Substitutions in a minibinder against a CoA-binding protein

The target is a CoA-binding protein from Balneolaceae, or possibly one domain of it: MSELKKAALAFLSNQNIAVVGVSSKGDTAANFIYKKLRTSGYRVFPVNPNADIVEGDKCYKSLTSLSGIIDGVVIGTHPDVTPQIIRECAEINVGQVWIHRSIGQGSYHPAAIELAKELNISLIPGGCPLMFNEPVDFGHKCLRWFLMRSKKEKTPIGFHLK

The starting design is a 66-residue helical minibinder: DDELMKLLVEDSEDVMELAMKGNKDKAKDLGMKKYLKRMKEAKKKGDKEAEKKTKVFYFPLMLHIN

A model of the two together, with the target as the first chain:
């Protein structure tokens, strides 16, 4: 079992997950991640400072509103915002973060690796939760296969394999 | 399923390379062209499984070019 798969399963063992970057327009990867996790029985919290309602649910303006409530964060924003989101995770004591990145840059920022190390955050710096949250559809199986062949940064940091 | 997965991924490697280089609009345009071509081929052969798999591959592919 790959290190990425082990870290993905560990992250997905959390019940309370925030998804940052969910759009009120409903056509982003973050929206699909949010909906799939919601349907799978997770307690999910959409975060977007510019929206009141996303995917029919209350949207939170920031992670600070979720302090003490969430266990993990999926980052689906523009990559320039990713370092600040990681700092916010540290501020509210969320220790597990997944940066969405599949084909392009996604939400990945080069500073994310060292920042997570400095803040003692367990980080998955690539891939997508939909590639590992069973049942996995054919399209996400294909994208997972491509990801595992690619040289994109996806090596987990700080996950202790349980 | 492994054979079709390999075909679709390999056929779309140029789309993926454009996206990786930051040419997102060109990647989406090429991806749509390949989708339509693959669908037309599957329909001509009457291959319903290929039609279904082509749809479920290209929609997430296009979504993930961001």
């Amino acid at each position: 079992m790959s290190e990425l798969k082990k870290a993905a399963l560990a992250f997905l063992s959390n019940q309370n997950i925030a998804v940052v970057g969910v759009s009120s327009k409903g056509d982003t990867a973050a929206n699909f991640i949010y909906k799939k996790l919601r349907t799978s029985g997770y307690r999910v919290f959409p975060v977007n400072p510019n929206a009141d309602i996303v995917e029919g649910d209350k949207c939170y303006k920031s992670l600070t509103s979720l302090s003490g409530i969430i266990d993990g964060v999926v980052i689906g924003t523009h990559p320039d915002v990713t370092p600040q989101i990681i700092r916010e995770c540290a501020e509210i004591n969320v220790g597990q973060v997944w940066i969405h990145r599949s084909i392009g840059q996604g939400s990945y920022h080069p500073a994310a690796i060292e920042l997570a190390k400095e803040l003692n955050i367990s980080l998955i710096p690539g891939g997508c939760p939909l590639m590992f949250n069973e049942p996995v559809d054919f399209g996400h199986k294909c994208l997972r296969w491509f990801l595992m062949r690619s040289k994109k940064e996806k090596t987990p940091i700080g996950f202790h394999l349980k | 399923d492994d054979e079709l997965m390999k075909l679709l991924v390999e056929d779309s490697e140029d789309v993926m390379e454009l996206a990786m280089k930051g040419n997102k609009d060109k990647a989406k345009d090429l991806g749509m062209k390949k989708y339509l071509k693959r669908m037309k081929e599957a329909k001509k052969k009457g291959d319903k499984e290929a039609e279904k798999k082509t749809k479920v591959f290209y929609f997430p592919l296009m979504l993930h070019i961001n």

Its first helix lies against the target's Phe138, Cys142, Trp145 and Phe146. Its third runs from the target's Phe138 toward His100 and Phe32. All structures here are predicted, and every outcome is calculated from them, not measured. Each design modifies the incumbent, the best design so far, and is compared with it. Substituted residues belong to the binder, and the partners they touch belong to the target.

Met5 rests on Phe138, Lys141, Cys142 and Trp145, while His64 hydrogen-bonds to His100, Ser102 and His140. What is the verdict on Met5 to Trp with His64 to Glu?

Result: Predicted to be highly detrimental, with no reliable placement of the binder. Tryptophan may crowd its site, or glutamate may bury a charge where histidine fitted.

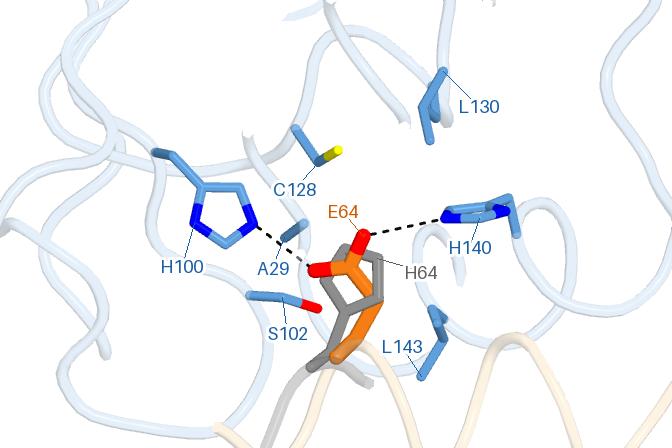
His64 to Glu near the target's His100, Ser102 and His140, with the old side chain gray, the new one orange and target residues blue. Each close-up shows one of several predicted models, with close polar atoms joined by dashes; the text follows the consensus of the predictions, so the two can differ.

Leu63 sits against Thr28, Ala29 and Phe32. Is Leu63 to Phe better, worse or a tie?

Result: Worse in the prediction, and the binding mode becomes uncertain. A rigid aromatic ring may fit this patch poorly.

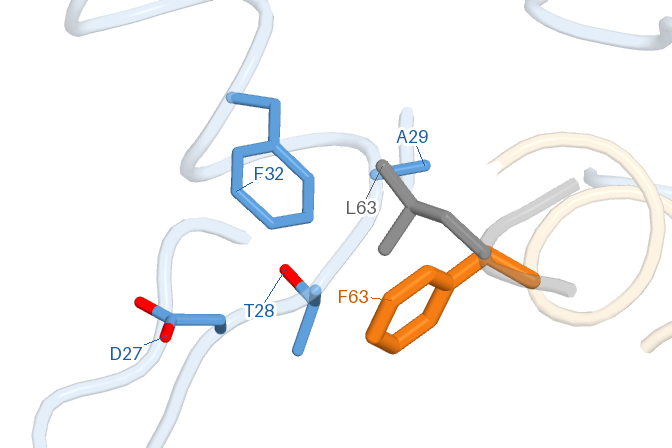
Leu63 to Phe beside the target's Thr28, Ala29 and Phe32.

Met5 covers the Phe138 and Trp145 patch, and Leu61 grazes Ile103 and Leu143. How does Met5 to Gln with Leu61 to Val alter recognition?

Result: Predicted recognition worsens sharply, leaving no dependable pose. Both substitutions remove hydrophobic surface, and either could be responsible.

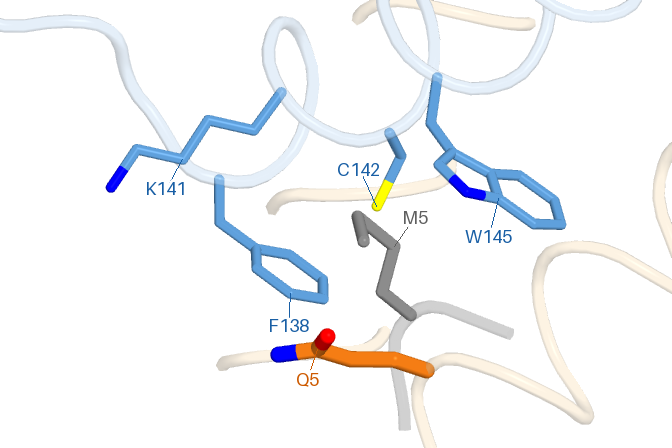
Met5 to Gln, overlaid on the earlier design's pose, with the target's Phe138, Lys141, Cys142 and Trp145.

Glu13 forms a salt bridge with Arg149, and Leu61 lies at the edge of Ile103 and Leu143. What happens to binding with Glu13 to Asn and Leu61 to Lys?

Result: It is predicted to fall steeply, and the binder finds no settled position. Asparagine cannot keep the charge pair, and lysine brings charge toward hydrophobic residues, so both are suspects.

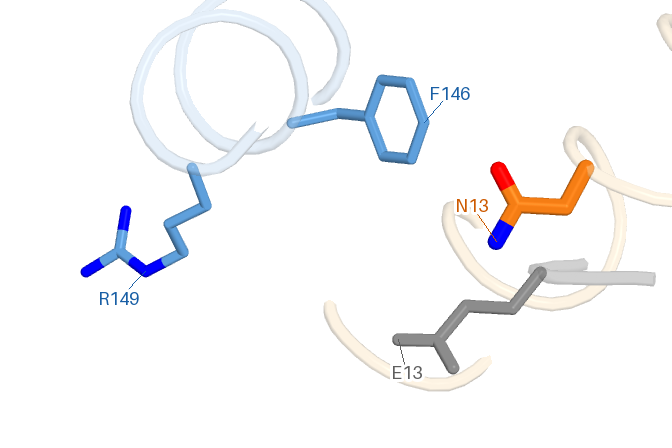
Glu13 to Asn near the target's Phe146 and Arg149.

Lys53 and Val56 both lean on Phe138. Is Lys53 to Gln with Val56 to Ser worse at binding than the incumbent?

Result: No, it is predicted to be better, and becomes the incumbent. Gln53 only brushes Phe138, while Ser56 keeps that contact and forms a hydrogen bond between its backbone and that of Gly139. The binder's Leu4 now reaches Phe138, and its Ala19 and Met20 reach Ile103, suggesting that the whole binder settles differently.

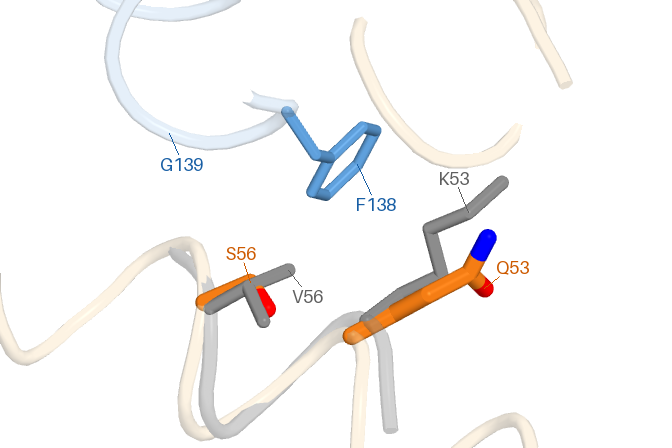
Val56 to Ser and Lys53 to Gln by the target's Phe138 and Gly139.

Glu10 has no lasting partner, and Phe57 presses on Cys142. What is the verdict on Glu10 to Gln with Phe57 to Leu?

Result: Strongly detrimental, as modelled. Gln10 remains free and Leu57 still meets Cys142, but the binder's Leu4 loses Phe138 and its His64 stops packing against His140. The smaller side chain at 57 may support the interface less well, though it is not tested alone.

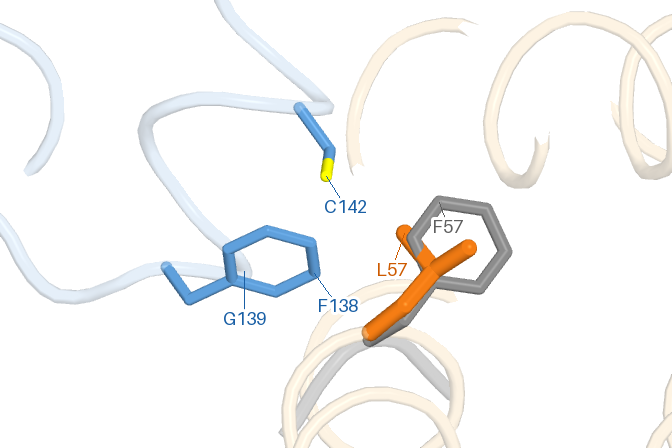
Phe57 to Leu near the target's Phe138, Gly139 and Cys142.

Lys6 lies on Trp145, and Ser56 touches Phe138 and bonds to Gly139. Does Lys6 to Gly with Ser56 to Thr come out better, worse or tied?

Result: Much worse by prediction, with no trustworthy pose. Glycine removes the side chain covering Trp145 and tends to weaken helices, although threonine could also contribute.

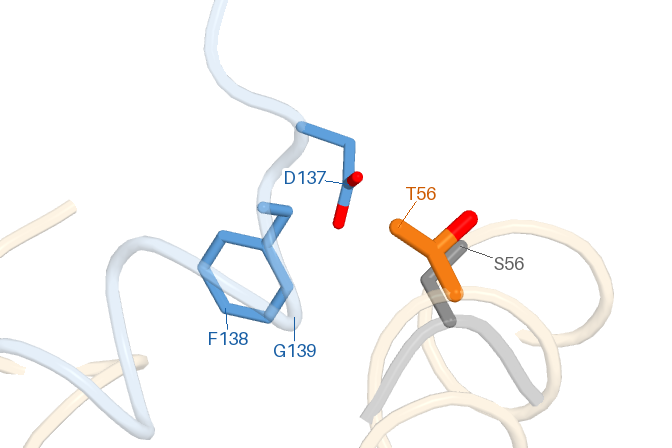
Ser56 to Thr beside the target's Asp137, Phe138 and Gly139.

Leu63 contacts Thr28, Ala29 and Phe32, while Ile65, in the binder's tail, skims Ile103. How does Leu63 to Ala with Ile65 to Phe affect recognition?

Result: Modelled recognition deteriorates greatly, and the placement is unresolved. Alanine may leave the Phe32 patch uncovered, or phenylalanine may be awkward in the tail.

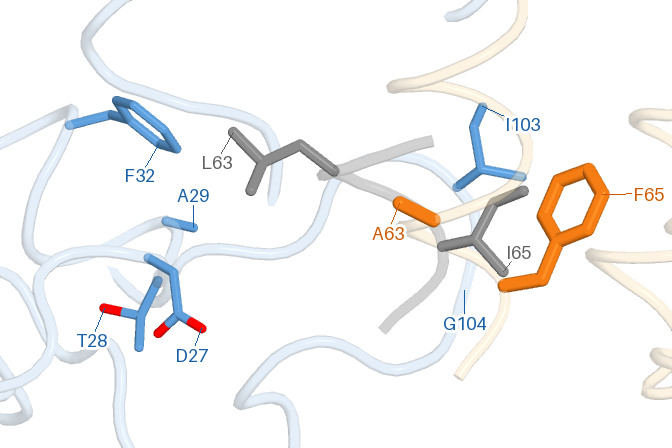
Leu63 to Ala and Ile65 to Phe with the target's Ala29, Phe32 and Ile103.

Met5 nestles against Phe138, Lys141, Cys142 and Trp145, and Gln53 brushes Phe138. What happens to binding with Met5 to Ile and Gln53 to Gly?

Result: It is expected to drop heavily, with no convincing pose. Branched isoleucine may lack methionine's flexible reach, and glycine may loosen the third helix.

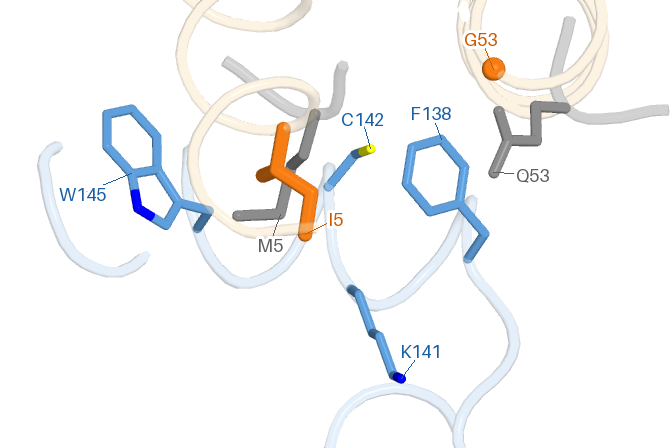
Met5 to Ile and Gln53 to Gly near the target's Phe138, Lys141, Cys142 and Trp145.

Pro60, within the third helix, sits on Gly139 and His140. Is Pro60 to Val worse at binding than the incumbent?

Result: No, it is predicted to be far better, and is carried forward. Val60 keeps those partners and adds Leu143. The binder's Phe59 gains Phe32, and Ser56 now bonds to the Gly139 backbone through its side chain. Valine probably fills the site more fully while restoring a helical backbone hydrogen bond that proline cannot donate.

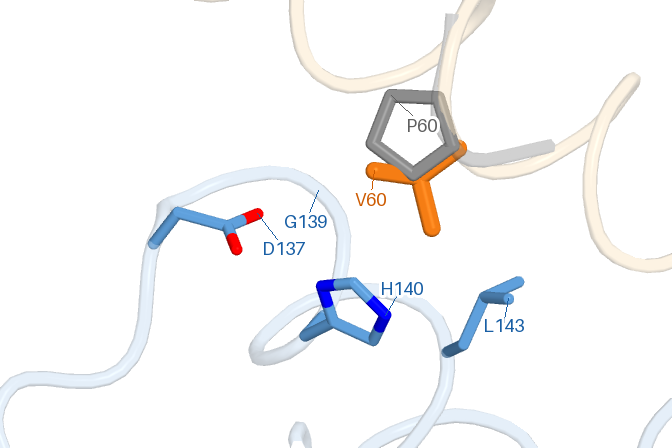
Pro60 to Val among the target's Gly139, His140 and Leu143.

Phe59 lies against Phe32, and Leu63 against Thr28, Ala29 and Phe32. What is the verdict on Phe59 to Met with Leu63 to Ile?

Result: Neutral in the model, so the incumbent stays. Met59 makes no persistent contact, while Ile63 retains Ala29 and Phe32. A leucine-sized aliphatic group at 63 seems sufficient here.

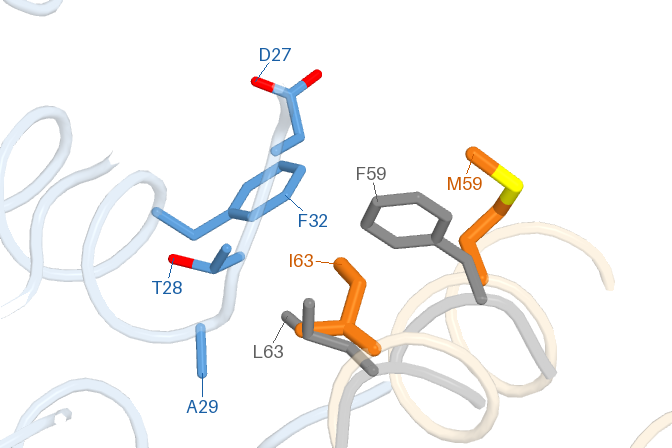
Leu63 to Ile and Phe59 to Met by the target's Thr28, Ala29 and Phe32.

Ile65 now only grazes Gly104. Is Ile65 to Leu better, worse or a tie?

Result: A predicted tie, and it is not kept. Leu65 settles on Ile103, but a contact from the presumably mobile tail appears to add little.

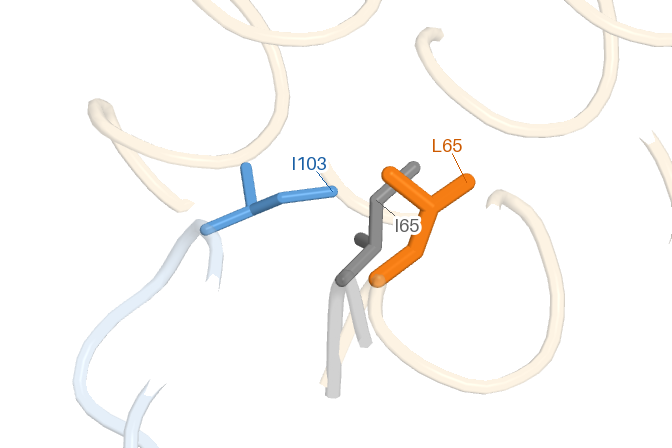
Ile65 to Leu beside the target's Ile103.

Met16 contacts Ile103 and Phe146. How does Met16 to Phe alter recognition?

Result: Predicted recognition is essentially unchanged, so methionine remains. Phe16 adds Leu143 and the binder's Ser56 bonds to Asp137, but its His64 loses packing against His140. This hydrophobic site seems to accept a ring without rewarding it.

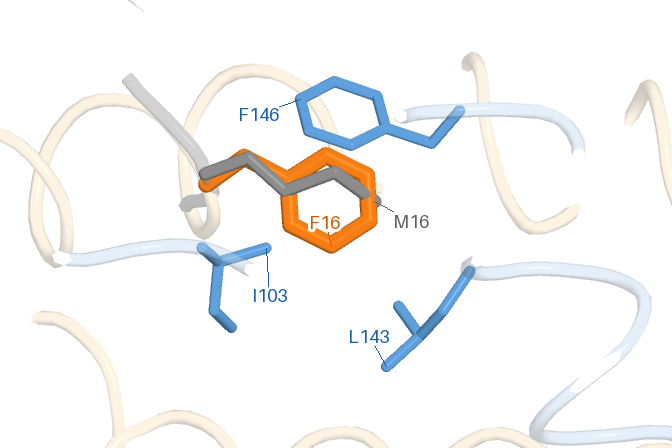
Met16 to Phe among the target's Ile103, Leu143 and Phe146.

In the incumbent, Phe57 covers Phe138 and Cys142. What happens to binding with Phe57 to Ser?

Result: It is predicted to fall a long way. Ser57 scarcely reaches Gly139 and Cys142, and the binder's Leu4 and His64 lose packing against Phe138 and His140, respectively. The same losses accompanied leucine, suggesting that the large ring holds the surrounding interface in place.

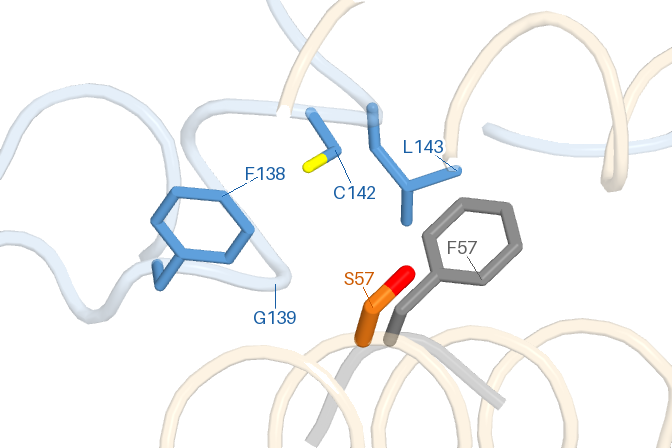
Phe57 to Ser near the target's Phe138, Gly139, Cys142 and Leu143.

Glu10 just reaches Trp145, and Ser56 bonds to the Gly139 backbone. Is Glu10 to Leu with Ser56 to Thr worse at binding than the incumbent?

Result: No, they are predicted to be comparable, and the incumbent stands. Leu10 packs against Trp145, while Thr56 loses the hydrogen bond and only skims Asp137, Phe138 and Gly139. Threonine's tolerance here casts suspicion on Lys6 to Gly in the earlier pairing, though the surrounding sequence differs.

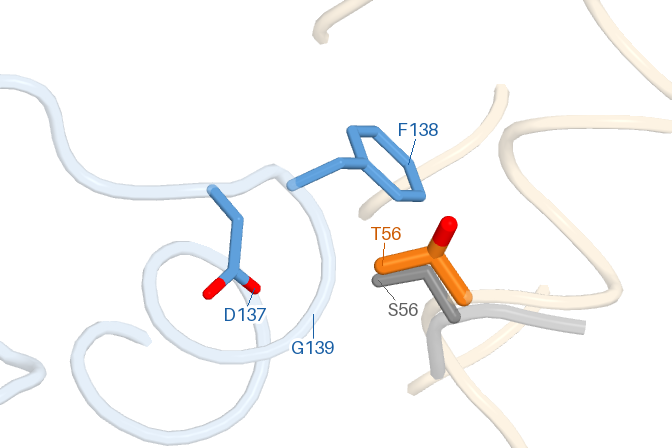
Ser56 to Thr alongside the target's Asp137, Phe138 and Gly139.

Ala19 lightly touches Ile103 and Gly104, and Lys24, in the second helix, has no steady partner. What is the verdict on Ala19 to Ser with Lys24 to Tyr?

Result: Predicted to be beneficial, making this the incumbent. Ser19 packs against Ile103 and hydrogen-bonds to its backbone. Tyr24 bonds to the Gln105 backbone, as does the backbone of the binder's Asn66, although its His64 loses packing against His140. The new hydroxyls plausibly secure this target loop, but their contributions cannot be separated.

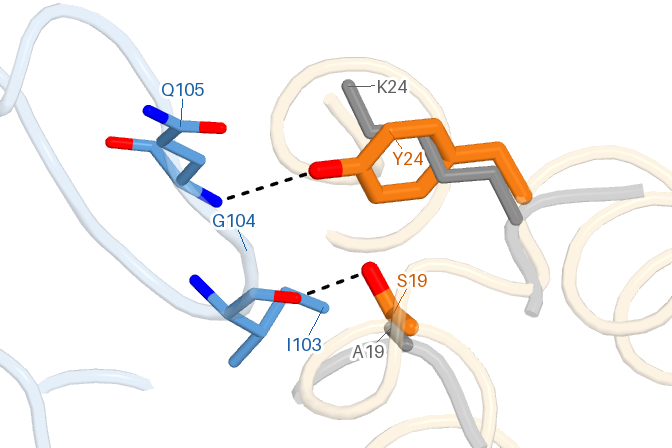
Ala19 to Ser and Lys24 to Tyr along the target's Ile103, Gly104 and Gln105.

Met20 contacts Ile103 and Phe146 and shares a backbone hydrogen bond with Ile103, which Leu61 also touches. Does Met20 to Gln with Leu61 to Ile come out better, worse or tied?

Result: Tied in the prediction, and neither is adopted. Both new residues keep those contacts, though the binder's Met16 loses Leu143. Glutamine's similar length and isoleucine's similar chemistry probably preserve the fit.

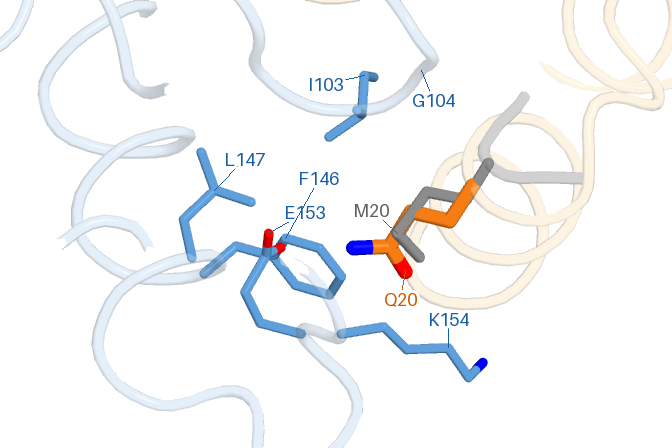
Met20 to Gln near the target's Ile103, Gly104 and Phe146.

Leu8 rests on Phe138, and Ser19 bonds to the Ile103 backbone. How does Leu8 to Phe with Ser19 to Arg affect recognition?

Result: Computed recognition worsens. Phe8 still meets Phe138, and Arg19 touches Ile103 without the hydrogen bond. The binder's Met20 and Tyr24 also lose their bonds to that loop, despite new packing by its Met5 and Ile65. Bulky arginine may push the loop away, though Phe8 cannot be cleared.

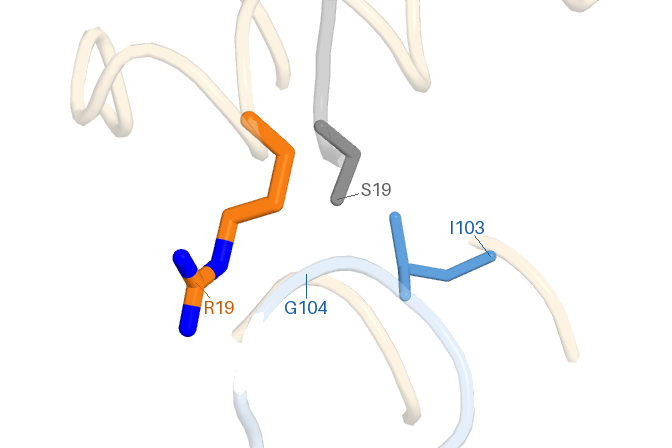
Ser19 to Arg beside the target's Ile103 and Gly104.

Gln53 lies on Phe138, and Ser56 bonds to the Gly139 backbone. What happens to binding with Gln53 to Lys and Ser56 to Val?

Result: It is expected to stay put, so the incumbent remains. Lys53 keeps Phe138, Val56 makes only glancing contacts, and the binder's Met5 gains Lys141. This reverses an earlier improvement at no evident cost, perhaps because later substitutions now steady the interface.

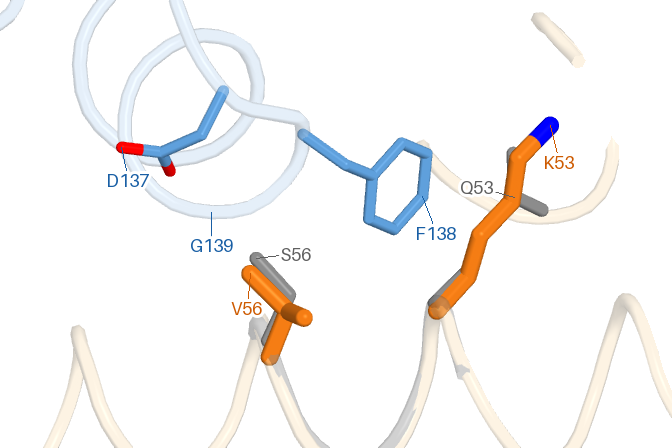
Ser56 to Val and Gln53 to Lys by the target's Asp137, Phe138 and Gly139.

The best design overall carries Lys53 to Gln, Val56 to Ser, Pro60 to Val, Ala19 to Ser and Lys24 to Tyr. It has a confidently modelled interface and is predicted to bind far better than the start: DDELMKLLVEDSEDVMELSMKGNYDKAKDLGMKKYLKRMKEAKKKGDKEAEKQTKSFYFVLMLHIN

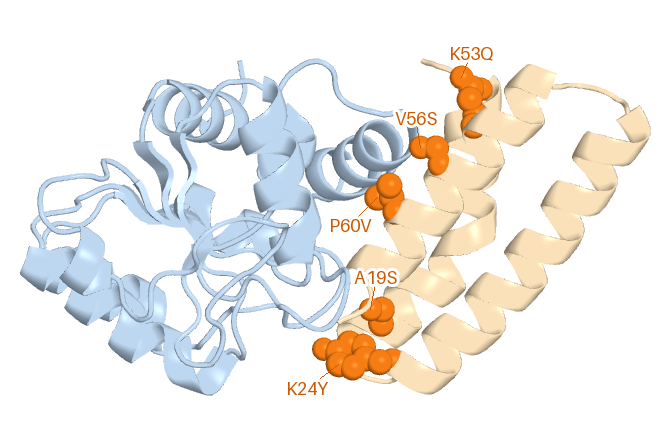
The final complex, with the target pale blue, the binder pale orange and side chains that differ from the start as orange spheres.

The predictions favor hydrophobic coverage of the target's helix from Phe138 to Phe146. The clearest binder preferences are a large ring at 57 and valine over proline at 60. Position 63 appears to suit leucine or isoleucine against the target's Ala29 and Phe32. Along the target's Ile103 to Gln105 loop, the models favor backbone hydrogen bonds from a small Ser19 paired with a long Tyr24.

The binder's Met5, Lys6, Glu13 and His64 look worth preserving for their packing, salt bridge and hydrogen bonds, though each is replaced only alongside another residue. Positions 10, 16, 20, 53, 56, 59 and 65 tolerate some variation. The predictions argue against shrinking Phe57 or placing phenylalanine at 63 and, less certainly, against glycine in the contacting helices, lysine at 61 and arginine at 19.